Fitting a minibinder to a MazZ domain

The target is a dATP/dGTP diphosphohydrolase MazZ domain-containing protein from Alphaproteobacteria. Its largely helical site poses a mixed chemical problem: a hydrophobic patch lies beside a stretch of both positive and negative charges. An 81-residue minibinder has to meet both with two helices.

Target sequence: MDLKQHLLRQMAFSRATFGTGSRTNGVVDHIRKELEEVQESHGCPSEWVDVVILGLDGLTRSLSFVIEDQDEVADEACRMIVDKQSRNERRDWPDWRTADPDKAIEHDRSAE

Starting binder: GEAERKAKIAELDRLIDEDEKAERVAFKALMEAYDWVENHGDEDPEKAKANLAKMKALQKLLKALYRRMREYERRVEALQQ

Co-folded model of the target and the binder:
Amino acid sequence: MDLKQHLLRQMAFSRATFGTGSRTNGVVDHIRKELEEVQESHGCPSEWVDVVILGLDGLTRSLSFVIEDQDEVADEACRMIVDKQSRNERRDWPDWRTADPDKAIEHDRSAE
Amino acid sequence: GEAERKAKIAELDRLIDEDEKAERVAFKALMEAYDWVENHGDEDPEKAKANLAKMKALQKLLKALYRRMREYERRVEALQQ
């Protein structure tokens, strides 16, 4: 199953189970709790999967306020993820070996 | 040349950044209009109608921004080939 097909299934499930609103605050609250589980488990993959699923739920819910057709919502979500990754690959990042491993690494904005 | 290609990619990346900033503003306004209609729409029908029209305009704007950001990415990919 590809990501688009997964998103279509998830969107149907999430609307039926948790309602049709943006749920931004609720999803954020759940992500915060799940991040604690990630840290306590030392990065257990199953805990990371829960964060990913919650992030995808928030993304498609927000897009559903812009785009009415659910198939197009799933398409746009997939393209936004790929495009953001491509954009990050083009950014100017510091050498990770010189960064604090316990902190977020940020790209260089000085040329902007 | 290589310098010209890099400059074109940098300009496209700058244009994507500008559209992301516009997206953030437009999406916030969309949700504010939606929330007003949901919470107060029955109290002021004329303002509810105005907010619904605003929502439609913002949806069109956001779709246009998504299309334009996607086109900019396509152009970057072509320059990297």

All structures and outcomes here are computed, not measured. Each variant is made from and compared with the best design so far, called the parent sequence. Replacements are always in the binder, and the parent changes only where stated.

Q: Gln59, in the binder's second helix, hydrogen-bonds to the backbone of target Phe65 and rests against target Val66. What does Q59R do?

A: Predicted binding hardly moves. Arg59 keeps the hydrogen bond but not the Val66 contact, and binder Arg70 loses its salt bridge to target Glu76. Either side chain can donate the bond, which may explain the tolerance.

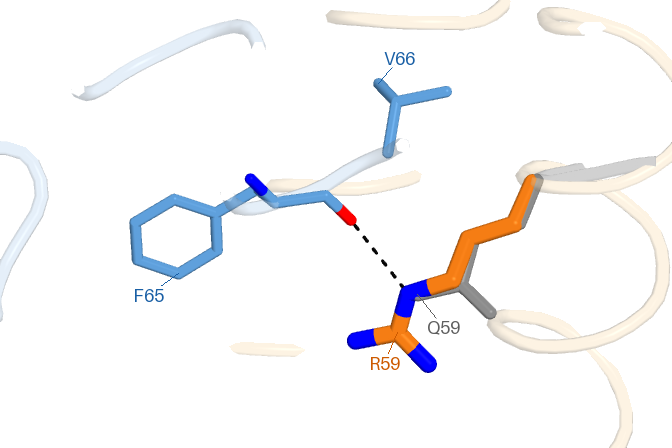
Q59R beside target Phe65 and Val66, with the old side chain gray, the new one orange and target residues blue. Throughout, dashed lines are the polar contacts of just the one model drawn; the discussion ignores those that don't recur across predictions.

Q: Binder Lys63, a turn further along, lies against target Val66 and Ile67. How does K63F fare?

A: It is expected to be a weaker binder. Phe63 touches only Ile67, and binder Asp13 loses a backbone hydrogen bond with target Arg87. A rigid ring may follow this surface less well than lysine's flexible chain.

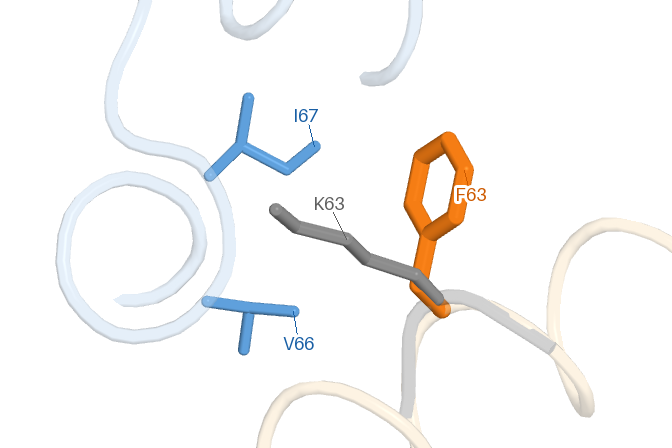
K63F with target Val66 and Ile67.

Q: Binder Tyr66 contacts target Leu63, Val66 and Glu76, while binder Glu77 sits near the like-charged target Asp83. What follows from Y66W+E77Q?

A: Binding is expected to stay about level. The larger Trp66 adds target Ile67 and Met80 to the old contacts, and neutral Gln77 grazes target Ser86 and Arg90. The contacts look better, yet bring no clear gain.

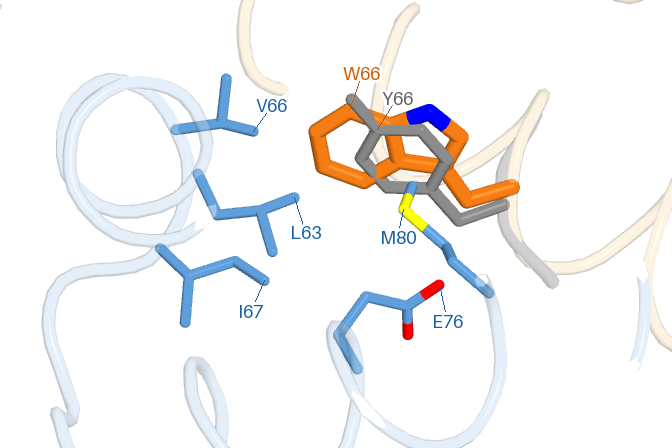
Y66W with target Leu63, Val66, Ile67, Glu76 and Met80.

Q: Binder Arg24, in the first helix, has no steady target contact, and Tyr66 sits as before. What about R24K+Y66W?

A: This variant is expected to be a stronger binder and becomes the parent sequence. Trp66 again reaches target Ile67 and Met80, Lys24 stays off the interface, and binder Asp13 loses its backbone bond with target Arg87. Broader packing may help, but the previous variant had it too, so neither replacement can take sole credit.

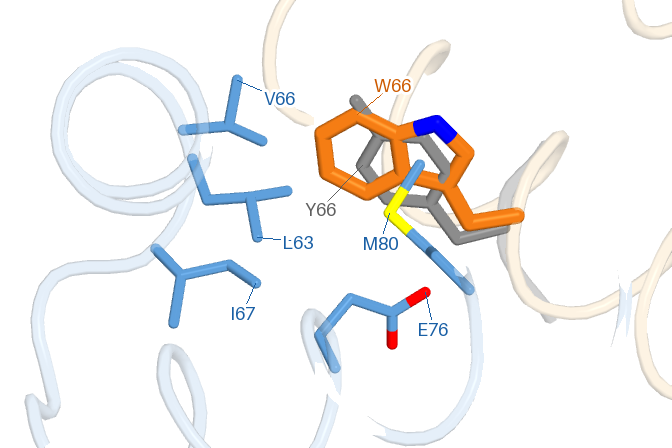
Y66W among target Leu63, Val66, Ile67, Glu76 and Met80.

Q: Binder Asp17, in the first helix, forms salt bridges with target Arg87 and Arg91, near the acidic target Glu112. What happens with D17P?

A: A weaker binder is expected. Pro17 only brushes Arg87, although binder Asp13 regains its backbone bond. Losing both bridges is the likely cost, and proline may also strain the helix.

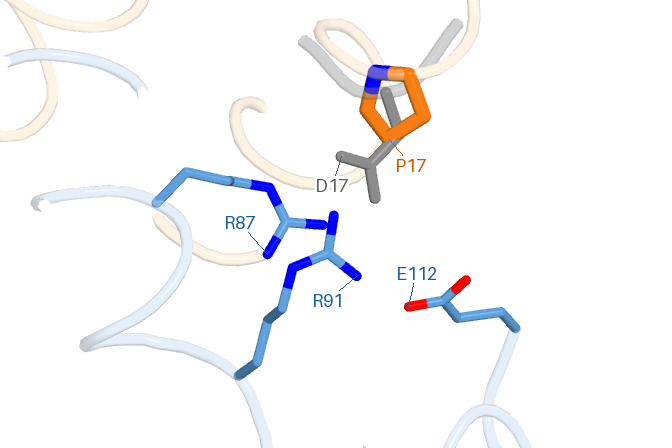
D17P with target Arg87, Arg91 and Glu112.

Q: Binder Lys21 has no steady contact, and binder Gln80 just reaches target Arg90. Does K21A+Q80L matter?

A: The prediction is about the same. Neither new residue engages the target, so these positions seem peripheral.

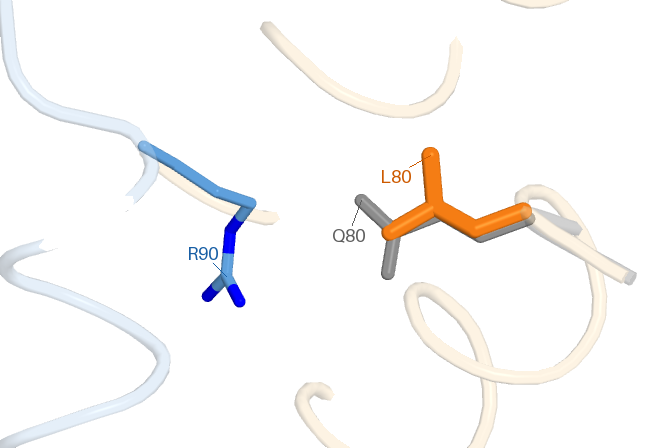
Q80L near target Arg90.

Q: Binder Gln59 contacts target Phe65 and Val66. Binder Arg70 pairs with target Glu76 but also presses against the positive target Arg79. What does Q59R+R70G do?

A: The result is expected to be a stronger binder, and both replacements enter the parent sequence. Arg59 keeps both contacts, while Gly70 scarcely meets target Arg79 and Asp83. Binder Arg74 gains a salt bridge to Asp83, and binder Trp66 leaves target Met80. Q59R alone made no difference earlier, which suggests relief of repulsion at position 70, though R70G is never tested alone.

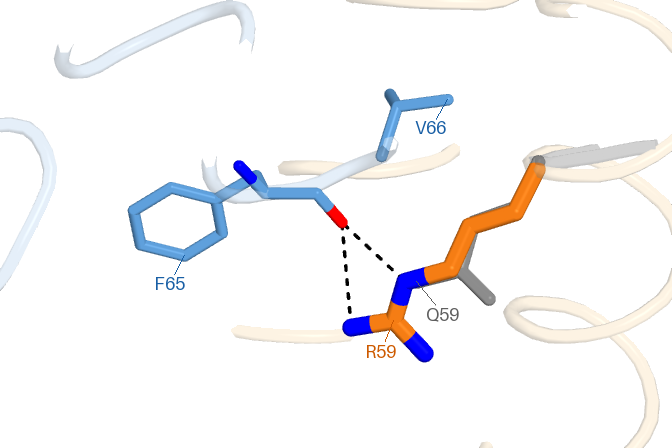
Q59R with target Phe65 and Val66.

Q: Binder Lys60, in the second helix, has no steady target contact. How does K60P fare?

A: It is expected to bind about as well as its parent. Pro60 also makes no contact. Proline usually disturbs helices, so this is no assurance about folding.

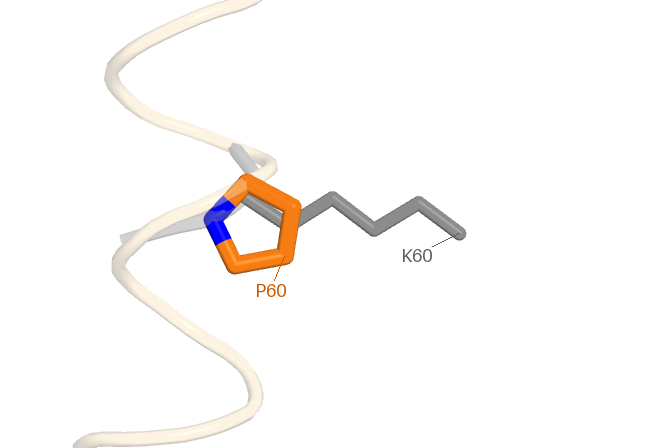
K60P, with no target residue close enough to draw.

Q: Binder Glu77 still sits near target Asp83. What does E77Q do by itself?

A: Expected binding is essentially unchanged. Gln77 removes the like-charge pairing and skims target Ser86, so that repulsion probably costs little.

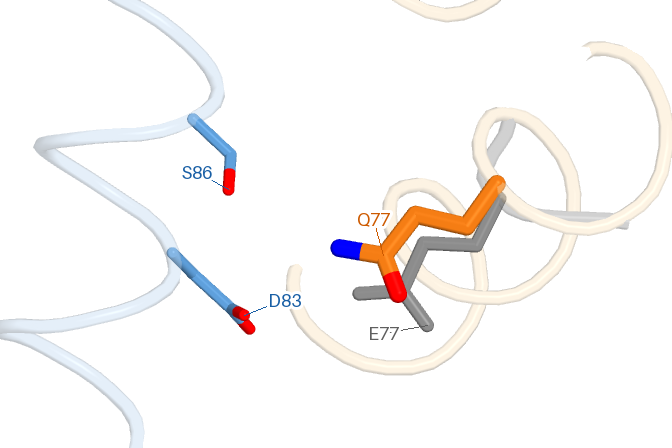
E77Q with target Asp83 and Ser86.

Q: Binder Glu23 grazes target Met80, and binder Gly70 grazes target Arg79 and Asp83. What comes of E23A+G70N?

A: No clear change in binding is predicted. Ala23 has no contact, Asn70 settles against Arg79, and binder Trp66 trades target Ile67 and Glu76 for Met80. A modest neutral side chain seems acceptable at 70.

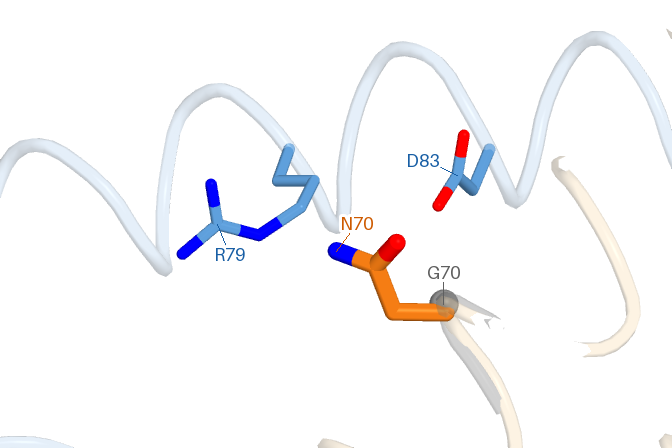
G70N with target Arg79 and Asp83.

Q: Binder Asp17 bridges target Arg87 and Arg91. What is the effect of D17Y?

A: The variant is expected to be a weaker binder. Tyr17 makes only glancing contact with Arg87, though binder Trp66 regains target Met80. Tyrosine suits a helix better than proline does, so the lost charge is the likely common cause.

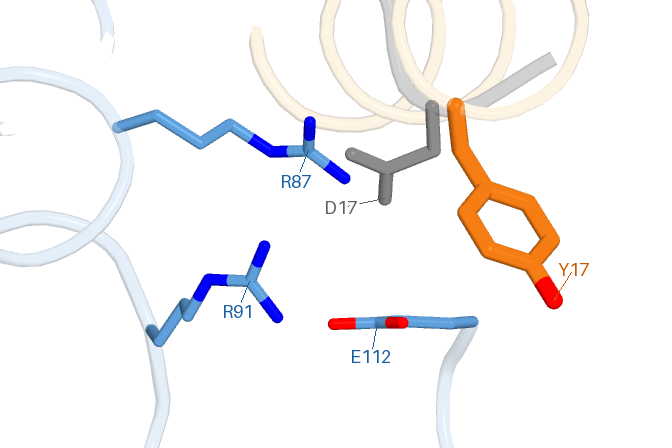
D17Y with target Arg87, Arg91 and Glu112.

Q: Binder Met31 rests on target Phe65. Binder Glu73 lies against target Asp83 and forms a salt bridge with target Arg90. What about M31V+E73Q?

A: Together they are expected to make a weaker binder. Val31 still touches Phe65, now joined by binder Leu30. Gln73 stays against Asp83 but offers Arg90 only a hydrogen bond. Either the lost bridge or the shorter side chain at 31 could be responsible.

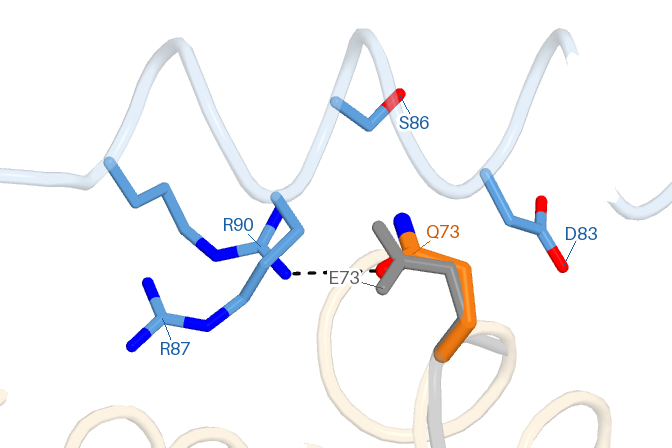
E73Q with target Asp83, Ser86, Arg87 and Arg90.

Q: Binder Leu30 lightly touches target Phe65 and Val66, while binder Arg59 bonds to the Phe65 backbone and lies on Val66. How does L30I+R59N fare?

A: The expectation is a weaker binder. Ile30 loses contact, and Asn59 bonds to the Val66 backbone instead, without packing. Asparagine may be too short, but the two effects cannot be separated.

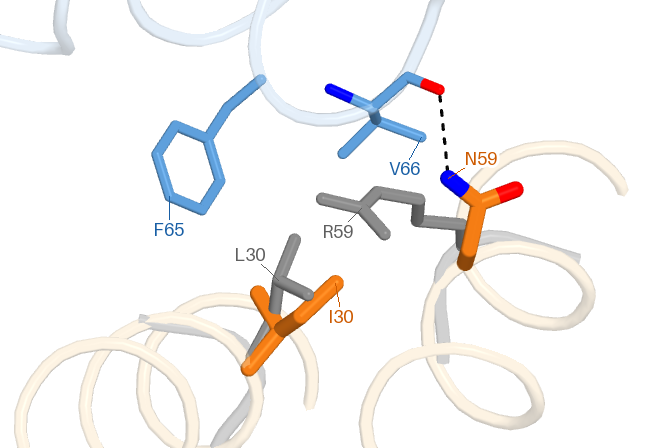
R59N and L30I with target Phe65 and Val66.

Q: Binder Asp17 pairs with target Arg87 and Arg91, and binder Gly70 is just within reach of target Arg79 and Asp83. What does D17E+G70W do?

A: This is expected to be a weaker binder. Glu17 keeps only the Arg91 bridge, Trp70 leans on Arg79, and binder Trp66 picks up target Met80. The longer acid may fit poorly, or the ring may crowd the interface.

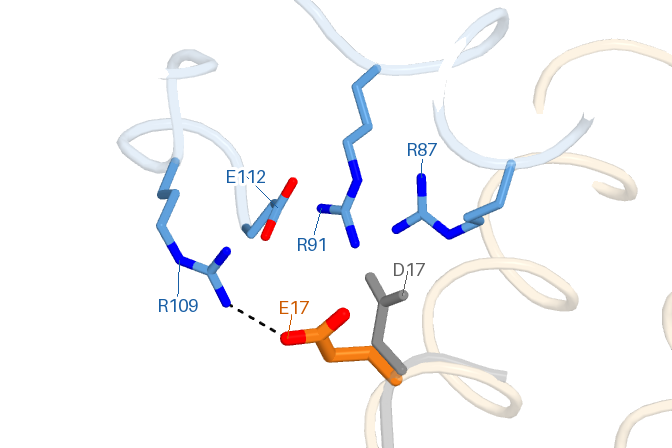
D17E with target Arg87, Arg91, Arg109 and Glu112.

Q: Binder Val76 sits against target Arg90, and Asp17 holds its usual bridges. What follows from D17E+V76Q?

A: A far weaker binder is expected. Yet Glu17 bridges target Arg87, Arg91 and Arg109, Gln76 adds a hydrogen bond to Arg90, and binder Ile16 and Glu20 gain contacts with Arg87. Binder Asp13, however, stops packing against Arg87 and Arg90. That disturbance may outweigh the additions, though the contacts do not fully explain so large a drop.

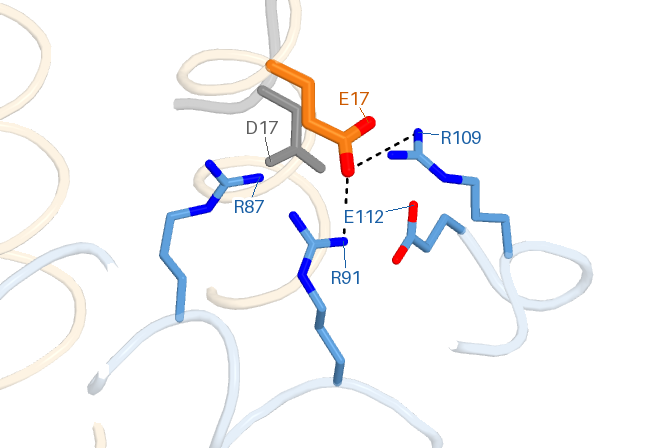
D17E among target Arg87, Arg91, Arg109 and Glu112.

Q: Binder Trp66 covers target Leu63, Val66, Ile67 and Glu76, and Asp17 is paired as before. What about D17E+W66L?

A: The pair is expected to give a weaker binder. Glu17 keeps both bridges, while Leu66 touches only target Glu76 and Met80. Lost packing could contribute, but so could D17E, which is never tested alone.

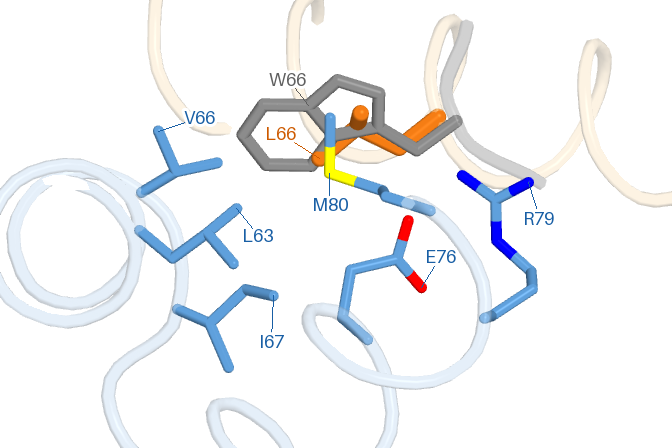
W66L with target Leu63, Val66, Ile67, Glu76, Arg79 and Met80.

Q: Binder Tyr34, in the first helix, lies against target Phe65. What does Y34G do?

A: Predicted binding holds about steady. Gly34 makes no contact, so the ring apparently contributes little.

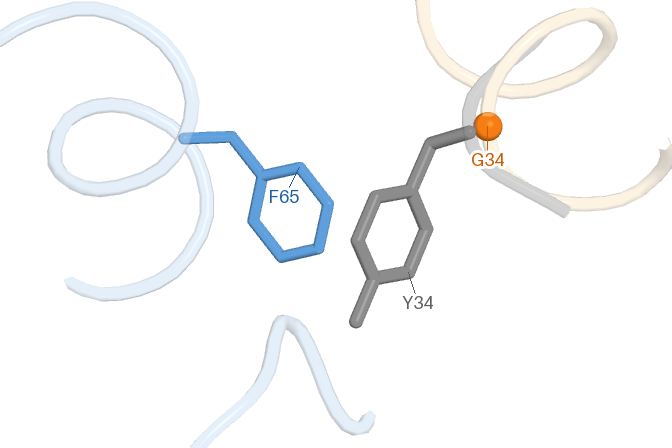
Y34G beside target Phe65.

Q: Binder Asp35 has no steady contact, and Trp66 covers target Leu63, Val66, Ile67 and Glu76. How does D35N+W66R fare?

A: It is expected to be neither a stronger nor a weaker binder. Asn35 stays clear of the target. Arg66 packs against target Glu76 and Met80 and forms a salt bridge with Glu76, which may make up for the lost hydrophobic contacts.

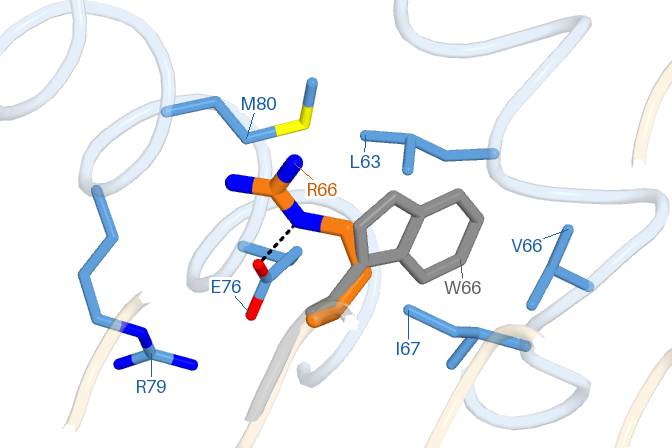
W66R with target Leu63, Val66, Ile67, Glu76, Arg79 and Met80.

Q: Binder Glu23, in the first helix, makes faint contact with target Met80. What is the effect of E23D?

A: The variant is expected to be a stronger binder and becomes the parent sequence. Asp23 has no steady contact, and binder Trp66 regains Met80. Weaker variants regain that contact too, so the contacts leave the gain unexplained.

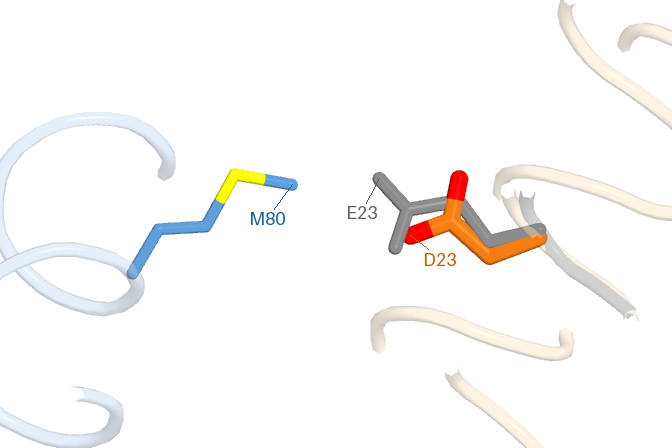
E23D near target Met80.

The best design overall carries E23D+R24K+Q59R+Y66W+R70G. It is expected to be a far stronger binder than the starting design, and its interface is predicted with confidence.

Final binder: GEAERKAKIAELDRLIDEDEKADKVAFKALMEAYDWVENHGDEDPEKAKANLAKMKALRKLLKALWRRMGEYERRVEALQQ

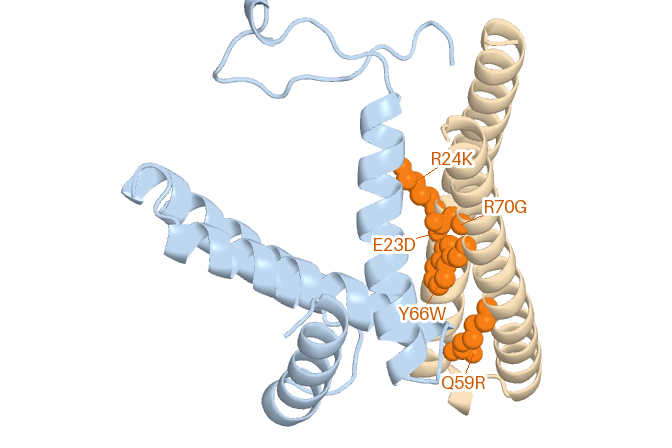
The final complex, with the target pale blue, the binder pale orange and side chains that differ from the start as orange spheres.

What does this target want? At its basic cluster, the predictions favor acids, most clearly binder Asp17 facing target Arg87 and Arg91. Proline and tyrosine there lower predicted binding, as does every pair containing Glu17. The final model also pairs binder Asp13 with Arg87 and Arg90, Glu20 with Lys84, Glu73 with Arg90 and Arg74 with Asp83. Keeping binder Glu73 and the small hydrophobic Val76 is favored, on evidence from paired replacements only.

At the hydrophobic patch, the predictions favor a long hydrogen-bond donor at binder position 59 for the target's Phe65 backbone, lysine over phenylalanine at 63, and a large side chain at 66, either tryptophan for broad packing or arginine to pair with target Glu76. Binder Phe27, Leu30, Met31 and Leu62 line this patch too, while Tyr34 appears dispensable. Opposite target Arg79, they lean toward a small neutral residue at binder position 70, avoiding positive charge and perhaps bulk. They also prefer aspartate to glutamate at 23, a reminder that visible contacts do not account for every predicted gain.